# Substitutions in an antibody Fv designed against fibrillarin

The target is the rRNA 2'-O-methyltransferase fibrillarin.

Target sequence: MLIGMVDVIFADVAQPDQSRIVALNAHNFLKNGGHFVISIKANCIDSTAAPEAVFASEVKKMQQENMKPQEQLTLEPYERDHAVVVGIYRYGETRGRW

Starting Fv, numbered sequentially along each chain: VH: QVQLVQSGAEVKKPGASVKVSCKAFGYYLLLMVLHWVRQAPGQGLEWVGWIIPILGKTRYAQKFQGRVTMTRDTSISTAYMELSRLRSDDTAVYYCARGYTPGPKNKGSWGQGTMVTVSS VL: DIQMTQSPSSVSASVGDRVTIACQASQYVSNFFNWYQQRPGKAPQLLIYKISNLQSGVPSRFSGSGSGTDFTLTINSLQPEDFATYYCQQISARSSTFGGGTKLEIK

A model of the two together, with the target as the first chain:
């Protein structure tokens, strides 16, 4: 499949390290200012941590990769320990002068 | 603002199938859980099932298991409910509705309803 | 399946009255429990979510309470626009169920 630069990506994050894989796909295919929608299943990433801690950790990893979360919601009661994160992909942000 | 817009009224014969569509405007389909609920004339609300569009995962009321299929097409922000082997007591208004999810932005939007009439 | 028994099935009341509507589950249900208002000829609208939280735009005269199997919707100082049918709903990981409805009529 040929994939050009896109306005939106979505992914199901269900393994350790998948946030980095999503970020790599964003770097390769997502337009600056594009949107991401990501589902996170905590037990598939780290079954020993509290789900909220897993969500926060995965979000923090994404933030290190030019991904800015805008909204997070859980899927309870429909799915246990599952969150959806929506945000904007942005790079080349202004730094301080000189 | 989420708006849910459903397909138009349908008239079907017993034994046929019907597929009702529900279009969400914008990216909000992936952020919602979508319920299908029906209401026979003069009757109360009856839950048919839900779909979680980002996962493609469904749950159906036991009464409809084996006759209902809920799908979505995220590329056009549209969910579908198909009900097969129709009978006269399937005559109802069918609603799609944004299901409650925890958080400050759950608005609980409902589609306008789709009348499905099953008669010989 | 969880059965939701709603009572009364109808009630006749006057503007200014206090009305209480009950919903009883056949099994314990979680706090994912909602109330809906449906005016004649209209789609239902979410009124209260998670037992007691008012949806945006819903007047403070509406309140919800309960836990486990017994839930109530209370309307203080009934207004003309409140004459409608009210439904409870439980949501679990496997299924959802509505109550049979309570029609609130003007006396």
């Amino acid at each position: 499949m040929l994939i050009g630069m896109v306005d939106v990506i979505f992914a199901d994050v269900a393994q350790p390290d998948q946030s980095r894989i999503v970020a790599l796909n964003a770097h390769n295919f997502l337009k600056n200012g594009g949107h991401f929608v990501i589902s996170i299943k905590a037990n598939c990433i780290d079954s020993t941590a509290a789900p909220e801690a897993v969500f926060a950790s995965e979000v923090k990893k994404m933030q290190q990769e030019n991904m800015k979360p805008q909204e997070q919601l859980t899927l309870e009661p429909y799915e246990r320990d599952h969150a959806v994160v929506v945000g904007i992909y942005r790079y080349g942000e202004t730094r301080g002068r000189w | 603002q989420v708006q849910l817009v459903q397909s138009g009224a349908e008239v079907k014969k017993p034994g046929a199938s019907v597929k009702v569509s529900c279009k969400a405007f914008g990216y909000y389909l992936l952020l919602m859980v979508l319920h299908w609920v029906r209401q026979a004339p003069g009757q109360g609300l009856e839950w048919v099932g839900w779909i979680i569009p980002i996962l493609g995962k469904t749950r159906y009321a036991q009464k409809f298991q084996g006759r209902v299929t809920m799908t979505r097409d995220t590329s056009i922000s549209t969910a579908y409910m198909e009900l097969s082997r129709l009978r006269s007591d399937d005559t109802a208004v069918y609603y799609c509705a944004r299901g409650y999810t925890p958080g400050p932005k759950n608005k609980g939007s409902w589609g306008q309803g789709t009348m499905v009439t099953v008669s010989s | 399946d969880i059965q939701m028994t709603q009572s009364p099935s109808s009630v006749s009341a006057s503007v200014g009255d206090r009305v209480t509507i009950a919903c009883q589950a056949s099994q314990y249900v979680s706090n994912f429990f909602n109330w809906y208002q449906q005016r004649p000829g209209k789609a239902p609208q979410l009124l209260i979510y998670k037992i007691s939280n008012l949806q945006s735009g819903v007047p403070s005269r509406f309140s919800g309470s309960g836990s486990g199997t017994d839930f109530t919707l209370t309307i203080n100082s009934l207004q003309p626009e409140d004459f409608a049918t009210y439904y409870c709903q439980q949501i679990s990981a496997r299924s959802s169920t509505f109550g049979g409805g309570t029609k609130l009529e003007i006396k």

All structures and outcomes described here are computed predictions, and none has been measured.

## Heavy-chain Y27→D/L55→F/Y100→F

Basically, Y27→D/L55→F/Y100→F pushes predicted binding sharply downward from the starting design, our first baseline. In that design, heavy-chain Y27 rests against target V8, heavy-chain L55 lies against target E79 and H82, and heavy-chain Y100 makes a backbone hydrogen bond to target Y78. The mutant cannot be placed reliably on the target, so no single substitution can be blamed. The baseline stands.

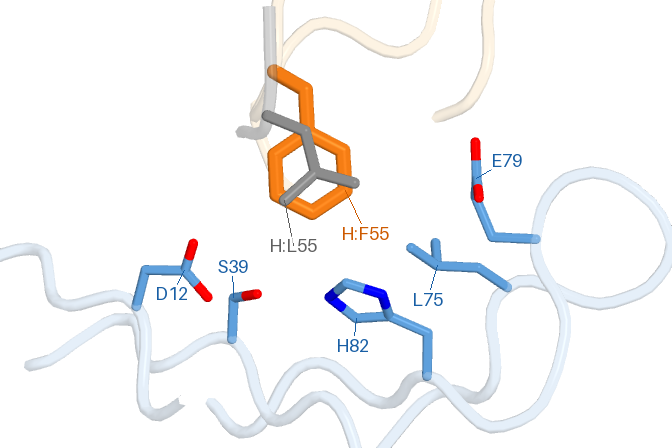
Heavy-chain L55→F near target L75, E79 and H82, with the old side chain gray, the new one orange and target residues blue. Each close-up shows one of several predicted models, with close polar atoms joined by dashes; only those that persist from model to model count as bonds in the text.

## Light-chain Q55→E

No appreciable effect on affinity is expected from Q55→E. Neither side chain at this CDR-L2 position keeps contact with the target, which probably explains why the added charge matters little. Elsewhere, heavy-chain P102 loses its contact with target E76 at no evident cost. The baseline keeps glutamine.

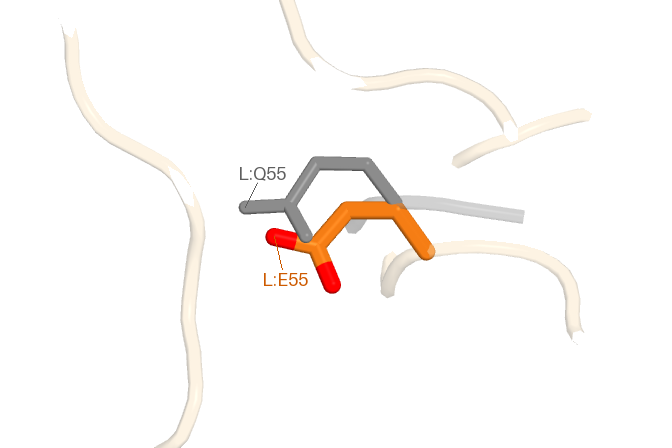
Light-chain Q55→E, with no target residue close enough to be drawn.

## Heavy-chain L30→Y/W50→I/I54→Q

For binding to the target, L30→Y/W50→I/I54→Q is predicted to be strongly detrimental. In the baseline, heavy-chain L30 meets target F10 and V37, heavy-chain W50 meets target Y78, and heavy-chain I54 meets target S39 and V84. No dependable complex emerges for the mutant. Adding polar groups to a largely nonpolar patch and removing a broad aromatic ring could each hurt, but their effects cannot be separated. None is kept.

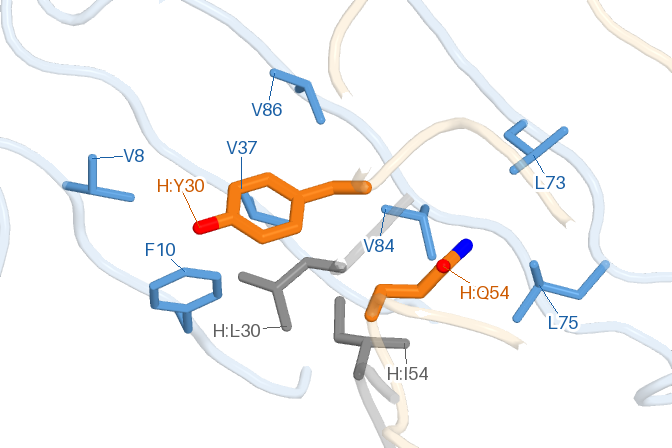
Heavy-chain I54→Q and L30→Y, with target residues including F10, V37 and V84.

## Heavy-chain I54→Y

Think of I54→Y as a downgrade to predicted binding. The compact, branched isoleucine in CDR-H2 fits against target strand residues S39 and V84. A long phenol ring may be too bulky there, although the mutant's placement is too uncertain to confirm this. Isoleucine stays.

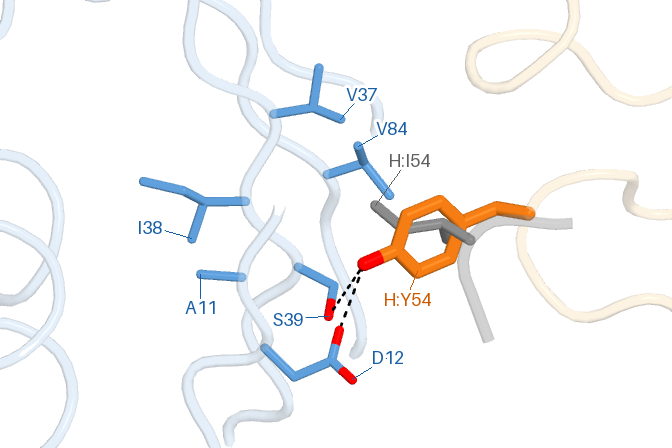
Heavy-chain I54→Y near target V37, I38, S39 and V84.

## Heavy-chain L30→F/H35→N/K57→R

The modelled affinity of the L30→F/H35→N/K57→R mutant comes out behind the baseline. Heavy-chain F30 retains leucine's contact with target V37 but loses target F10. Heavy-chain H35 both presses against and hydrogen-bonds to target Y78, which the shorter asparagine hardly reaches. Heavy-chain R57 preserves lysine's salt bridge to target E79. The lost contacts suggest that the cost lies with the first two substitutions, though neither is isolated. The baseline is unchanged.

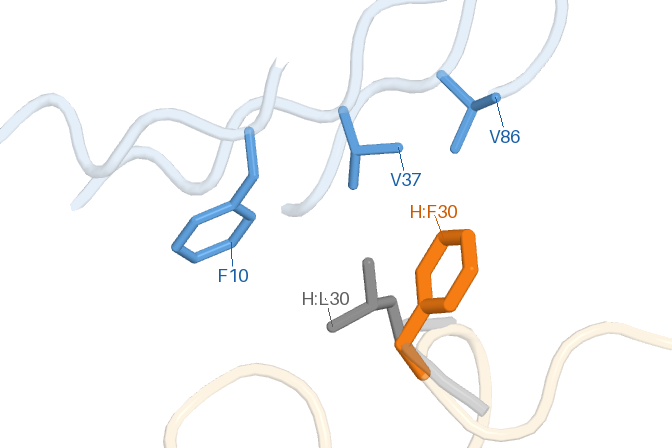
Heavy-chain L30→F with target F10, V37 and V86.

## Heavy-chain W50→G/L55→M and light-chain F32→Y

Relative to the baseline, W50→G/L55→M/F32→Y is predicted to make the Fv a far poorer binder. Glycine removes the ring that heavy-chain W50 sets against target Y78. Methionine replaces the leucine beside target E79 and H82, and tyrosine adds a hydroxyl to the ring beside target E76 and P77. Losing the tryptophan is a plausible cause, but there is no trustworthy bound arrangement to check. The mutant is set aside.

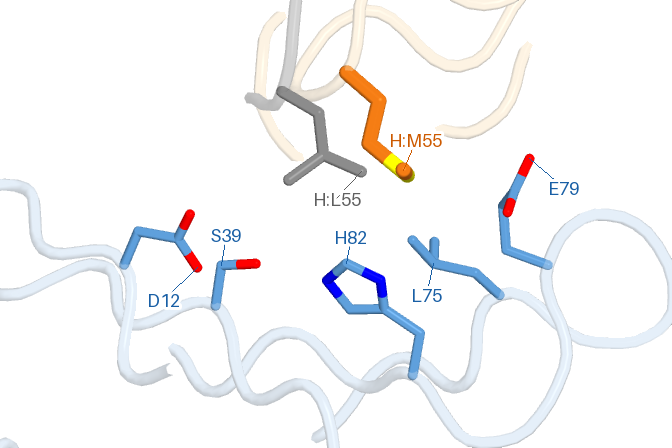
Heavy-chain L55→M near target L75, E79 and H82.

## Light-chain A93→S

Basically, A93→S leaves predicted binding about where it is. Alanine at this CDR-L3 position only grazes target P77 and Y78, and serine does the same, its hydroxyl apparently finding no partner. The baseline keeps alanine.

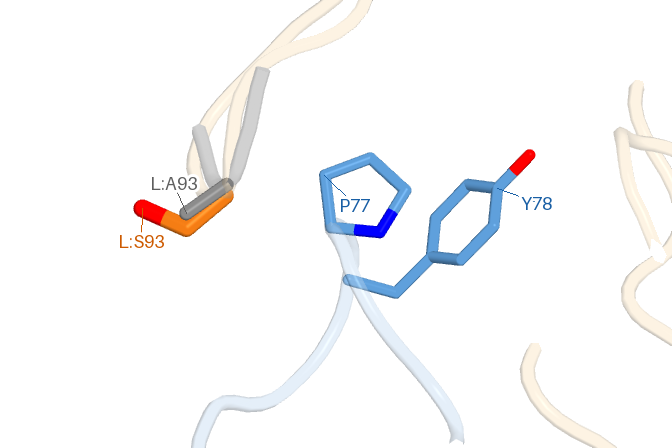
Light-chain A93→S beside target P77 and Y78.

## Heavy-chain L31→S

The expected effect of L31→S on affinity is beneficial. Leucine in CDR-H1 lies against target V84 and V86, whereas serine only skims those residues and target V37 and L73. Meanwhile, heavy-chain Y28 gains contact with target V8 and V37, heavy-chain I54 loses target V84, and heavy-chain P102 loses target E76.

The smaller side chain may let the loop settle more comfortably on the target's strands, so even a hydrophobic contact can be worth giving up. This mutant becomes the baseline.

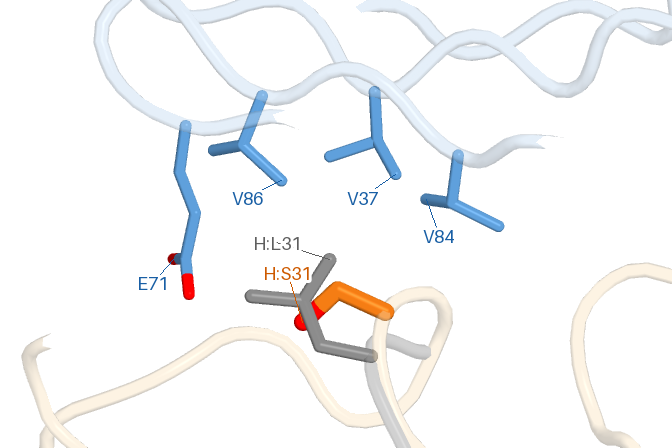
Heavy-chain L31→S with target V37, E71, V84 and V86.

## Heavy-chain Y28→L/T101→L and light-chain F32→Y

For binding to the target, Y28→L/T101→L/F32→Y is computed to be beneficial. Heavy-chain Y28 touches target V8, H35, V37 and V86 and hydrogen-bonds to that histidine, while leucine keeps only the packing against target H35. In CDR-H3, heavy-chain T101 has no persistent contact in this baseline, but leucine lightly brushes target L73 through E76. Light-chain Y32 lies against target E76 and P77 as phenylalanine does.

Elsewhere, heavy-chain I54 regains target V84, and heavy-chain I52 loses target Y78. These exchanges do not clearly explain the gain, and the three substitutions enter the baseline together.

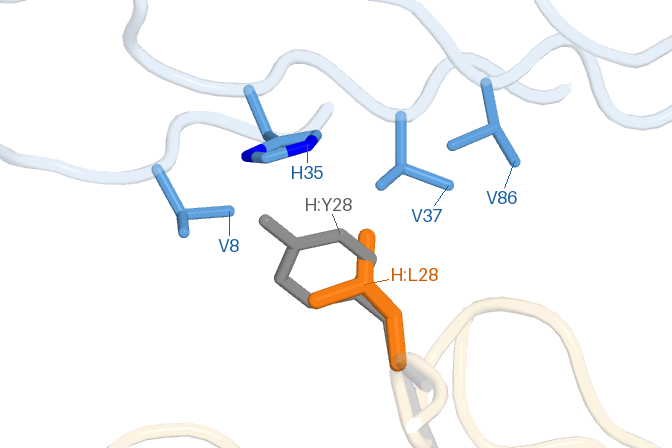
Heavy-chain Y28→L with target V8, H35, V37 and V86.

## Heavy-chain Y27→H/W50→I and light-chain I91→W

Think of Y27→H/W50→I/I91→W as a large downgrade to modelled binding. In the current baseline, heavy-chain Y27 touches and hydrogen-bonds to target E71, which histidine scarcely reaches. Heavy-chain I50 still meets target Y78, though with a smaller side chain. Light-chain W91 keeps isoleucine's contacts with target P77 and Y78 and adds a hydrogen bond to the proline's backbone.

CDR-H2 contacts also shift, with heavy-chain I54 trading target I38 and V84 for F10. Redistributing bulk around target Y78 may disturb the wider fit, despite the new hydrogen bond. The baseline stands.

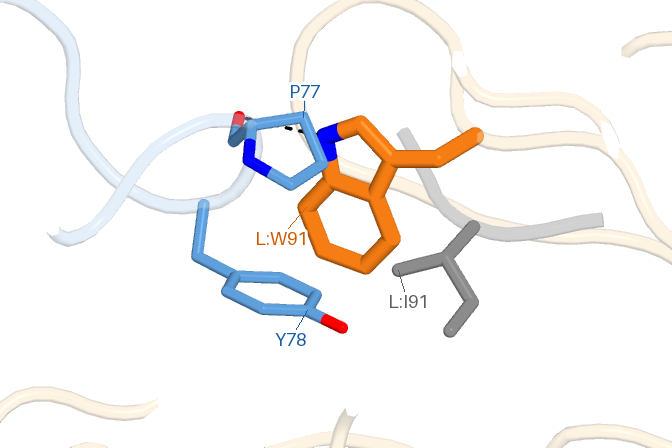
Light-chain I91→W beside target P77 and Y78.

## Heavy-chain Y100→V

The predicted affinity of the Y100→V mutant, set against the baseline, comes out about even. Heavy-chain Y100 now makes only glancing contact with target Y78, as does valine, so the ring appears to contribute little. The substitution is not carried forward.

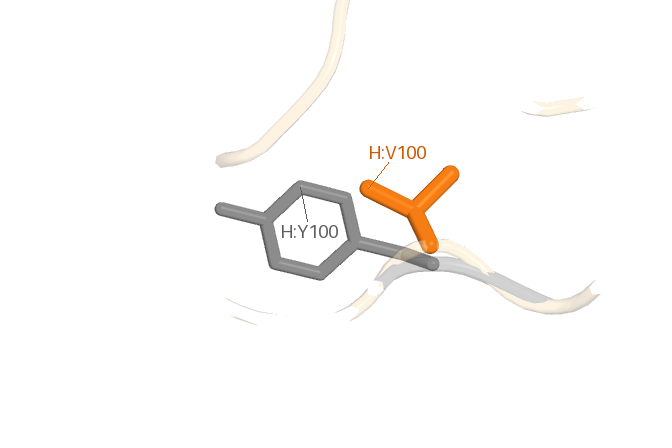
Heavy-chain Y100→V, with no target residue near enough to be shown.

## Heavy-chain P102→T

Relative to the baseline, P102→T is expected to give a roughly equivalent binder. Proline and threonine both sit at the margin of target L73 and T74. Threonine brings a hydroxyl and a backbone NH that proline lacks, but no hydrogen bond to the target appears in this mutant. The baseline keeps proline.

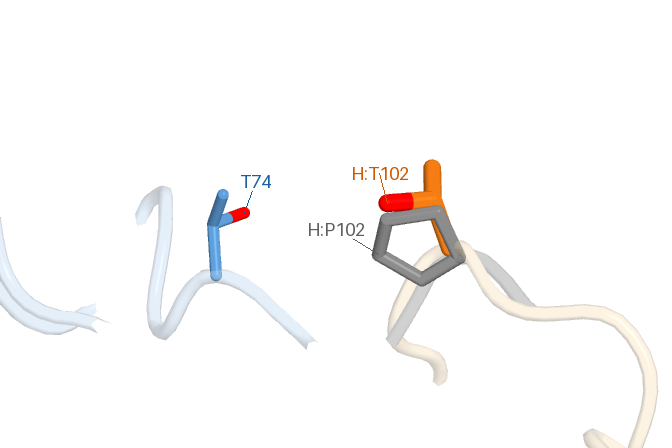
Heavy-chain P102→T beside target T74.

## Heavy-chain K57→E/P102→K and light-chain S92→R

Basically, K57→E/P102→K/S92→R pushes computed binding downward. Heavy-chain E57 replaces the salt bridge to target E79 with neighboring negative charges. Heavy-chain K102, like proline, only skims target L73 and T74, and light-chain R92 loses serine's faint contact with target P77. Repulsion is the likeliest explanation, even though light-chain R94 picks up a salt bridge to target E79, but the charge reversal is not tested alone. None is kept.

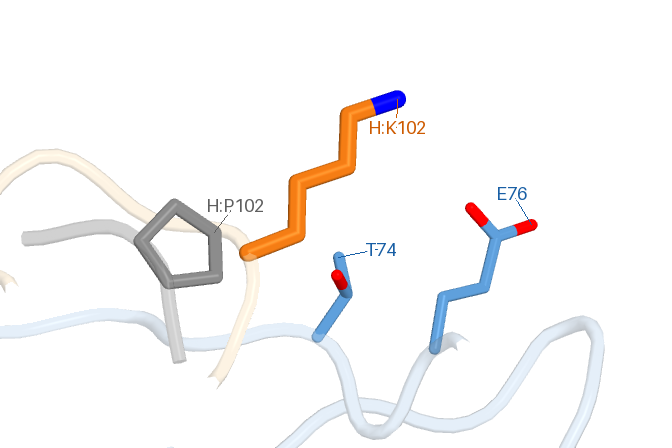
Heavy-chain P102→K with target T74 and E76.

## Light-chain Y32→E

The predicted effect of Y32→E on affinity is detrimental. The CDR-L1 tyrosine covers target E76 and P77, while glutamate retains only the proline contact. Aromatic rings pair well with proline, and the mutant probably suffers both from losing that flat surface and from bringing negative charge toward an acidic loop. Tyrosine stays.

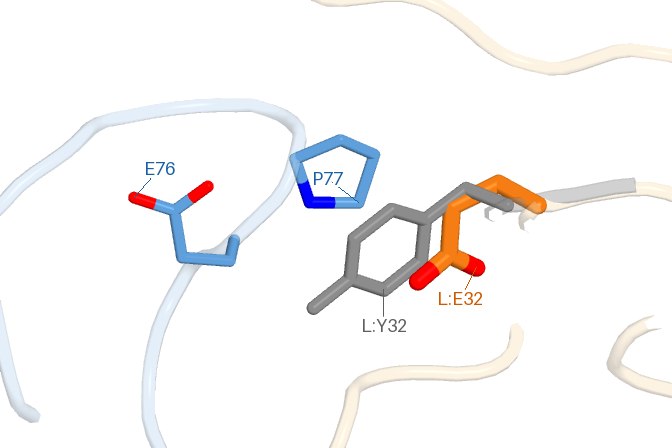
Light-chain Y32→E beside target E76 and P77.

## Heavy-chain P102→T/P104→R and light-chain A93→S

For binding to the target, P102→T/P104→R/A93→S is predicted to be beneficial. Heavy-chain P104 has no lasting target contact, but arginine forms a salt bridge with target E71 and lies along target L73. Heavy-chain T102 replaces proline's marginal contacts with a backbone-to-backbone hydrogen bond to target T74. Light-chain S93 still only grazes target P77 and Y78.

Because P102→T and A93→S are each about neutral alone, the latter on an earlier baseline, arginine is the likely driver. It may also hold CDR-H3 where the threonine's backbone can bond, so the gain could depend on the combination. All three are kept.

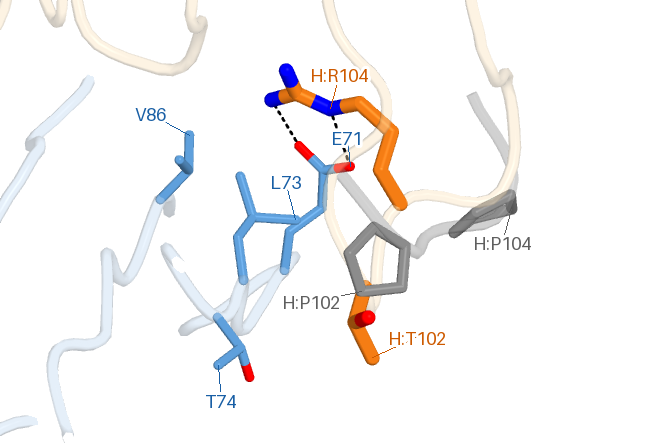
Heavy-chain P102→T and P104→R with target E71, L73, T74 and V86.

## The final design

The best design combines heavy-chain Y28→L/L31→S/T101→L/P102→T/P104→R with light-chain F32→Y/A93→S. It is predicted to bind far better than the starting Fv, with moderate confidence in the modelled interface.

Final sequence: VH: QVQLVQSGAEVKKPGASVKVSCKAFGYLLLSMVLHWVRQAPGQGLEWVGWIIPILGKTRYAQKFQGRVTMTRDTSISTAYMELSRLRSDDTAVYYCARGYLTGRKNKGSWGQGTMVTVSS VL: DIQMTQSPSSVSASVGDRVTIACQASQYVSNYFNWYQQRPGKAPQLLIYKISNLQSGVPSRFSGSGSGTDFTLTINSLQPEDFATYYCQQISSRSSTFGGGTKLEIK

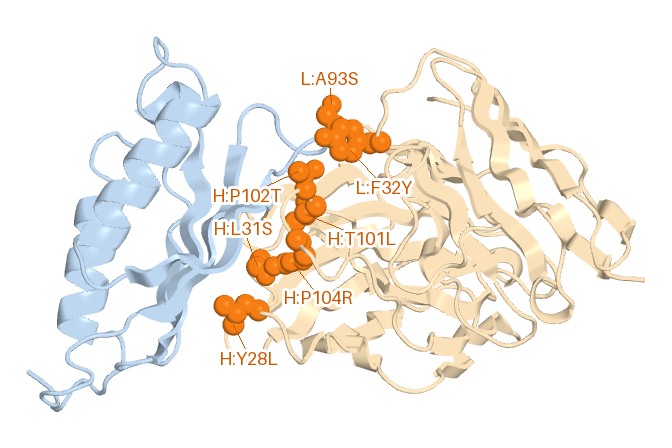
The final complex, with the target pale blue, the Fv pale orange and side chains that differ from the start as orange spheres.

## What fibrillarin wants from a binder

The predictions favor an aromatic and aliphatic cradle for the target loop around P77 and Y78. Heavy-chain V33, H35, W50 and L101 surround the tyrosine, with the histidine supplying a hydrogen bond. Light-chain I91 touches both residues, and an aromatic ring at light-chain 32 covers target E76 and P77.

On the target's strands, they favor medium-sized aliphatic side chains at heavy-chain 30 and 54, and a small serine over leucine at heavy-chain 31. They also favor positive charges at heavy-chain 57 and 104, facing target E79 and E71, and a backbone at heavy-chain 102 that can pair with target T74. Many of these preferences rest on combined substitutions.

The predictions disfavor tyrosine at heavy-chain 54 and glutamate at light-chain 32. With less certainty, they also argue against shrinking heavy-chain H35 or W50, enlarging heavy-chain L30, or placing an acidic side chain opposite target E79.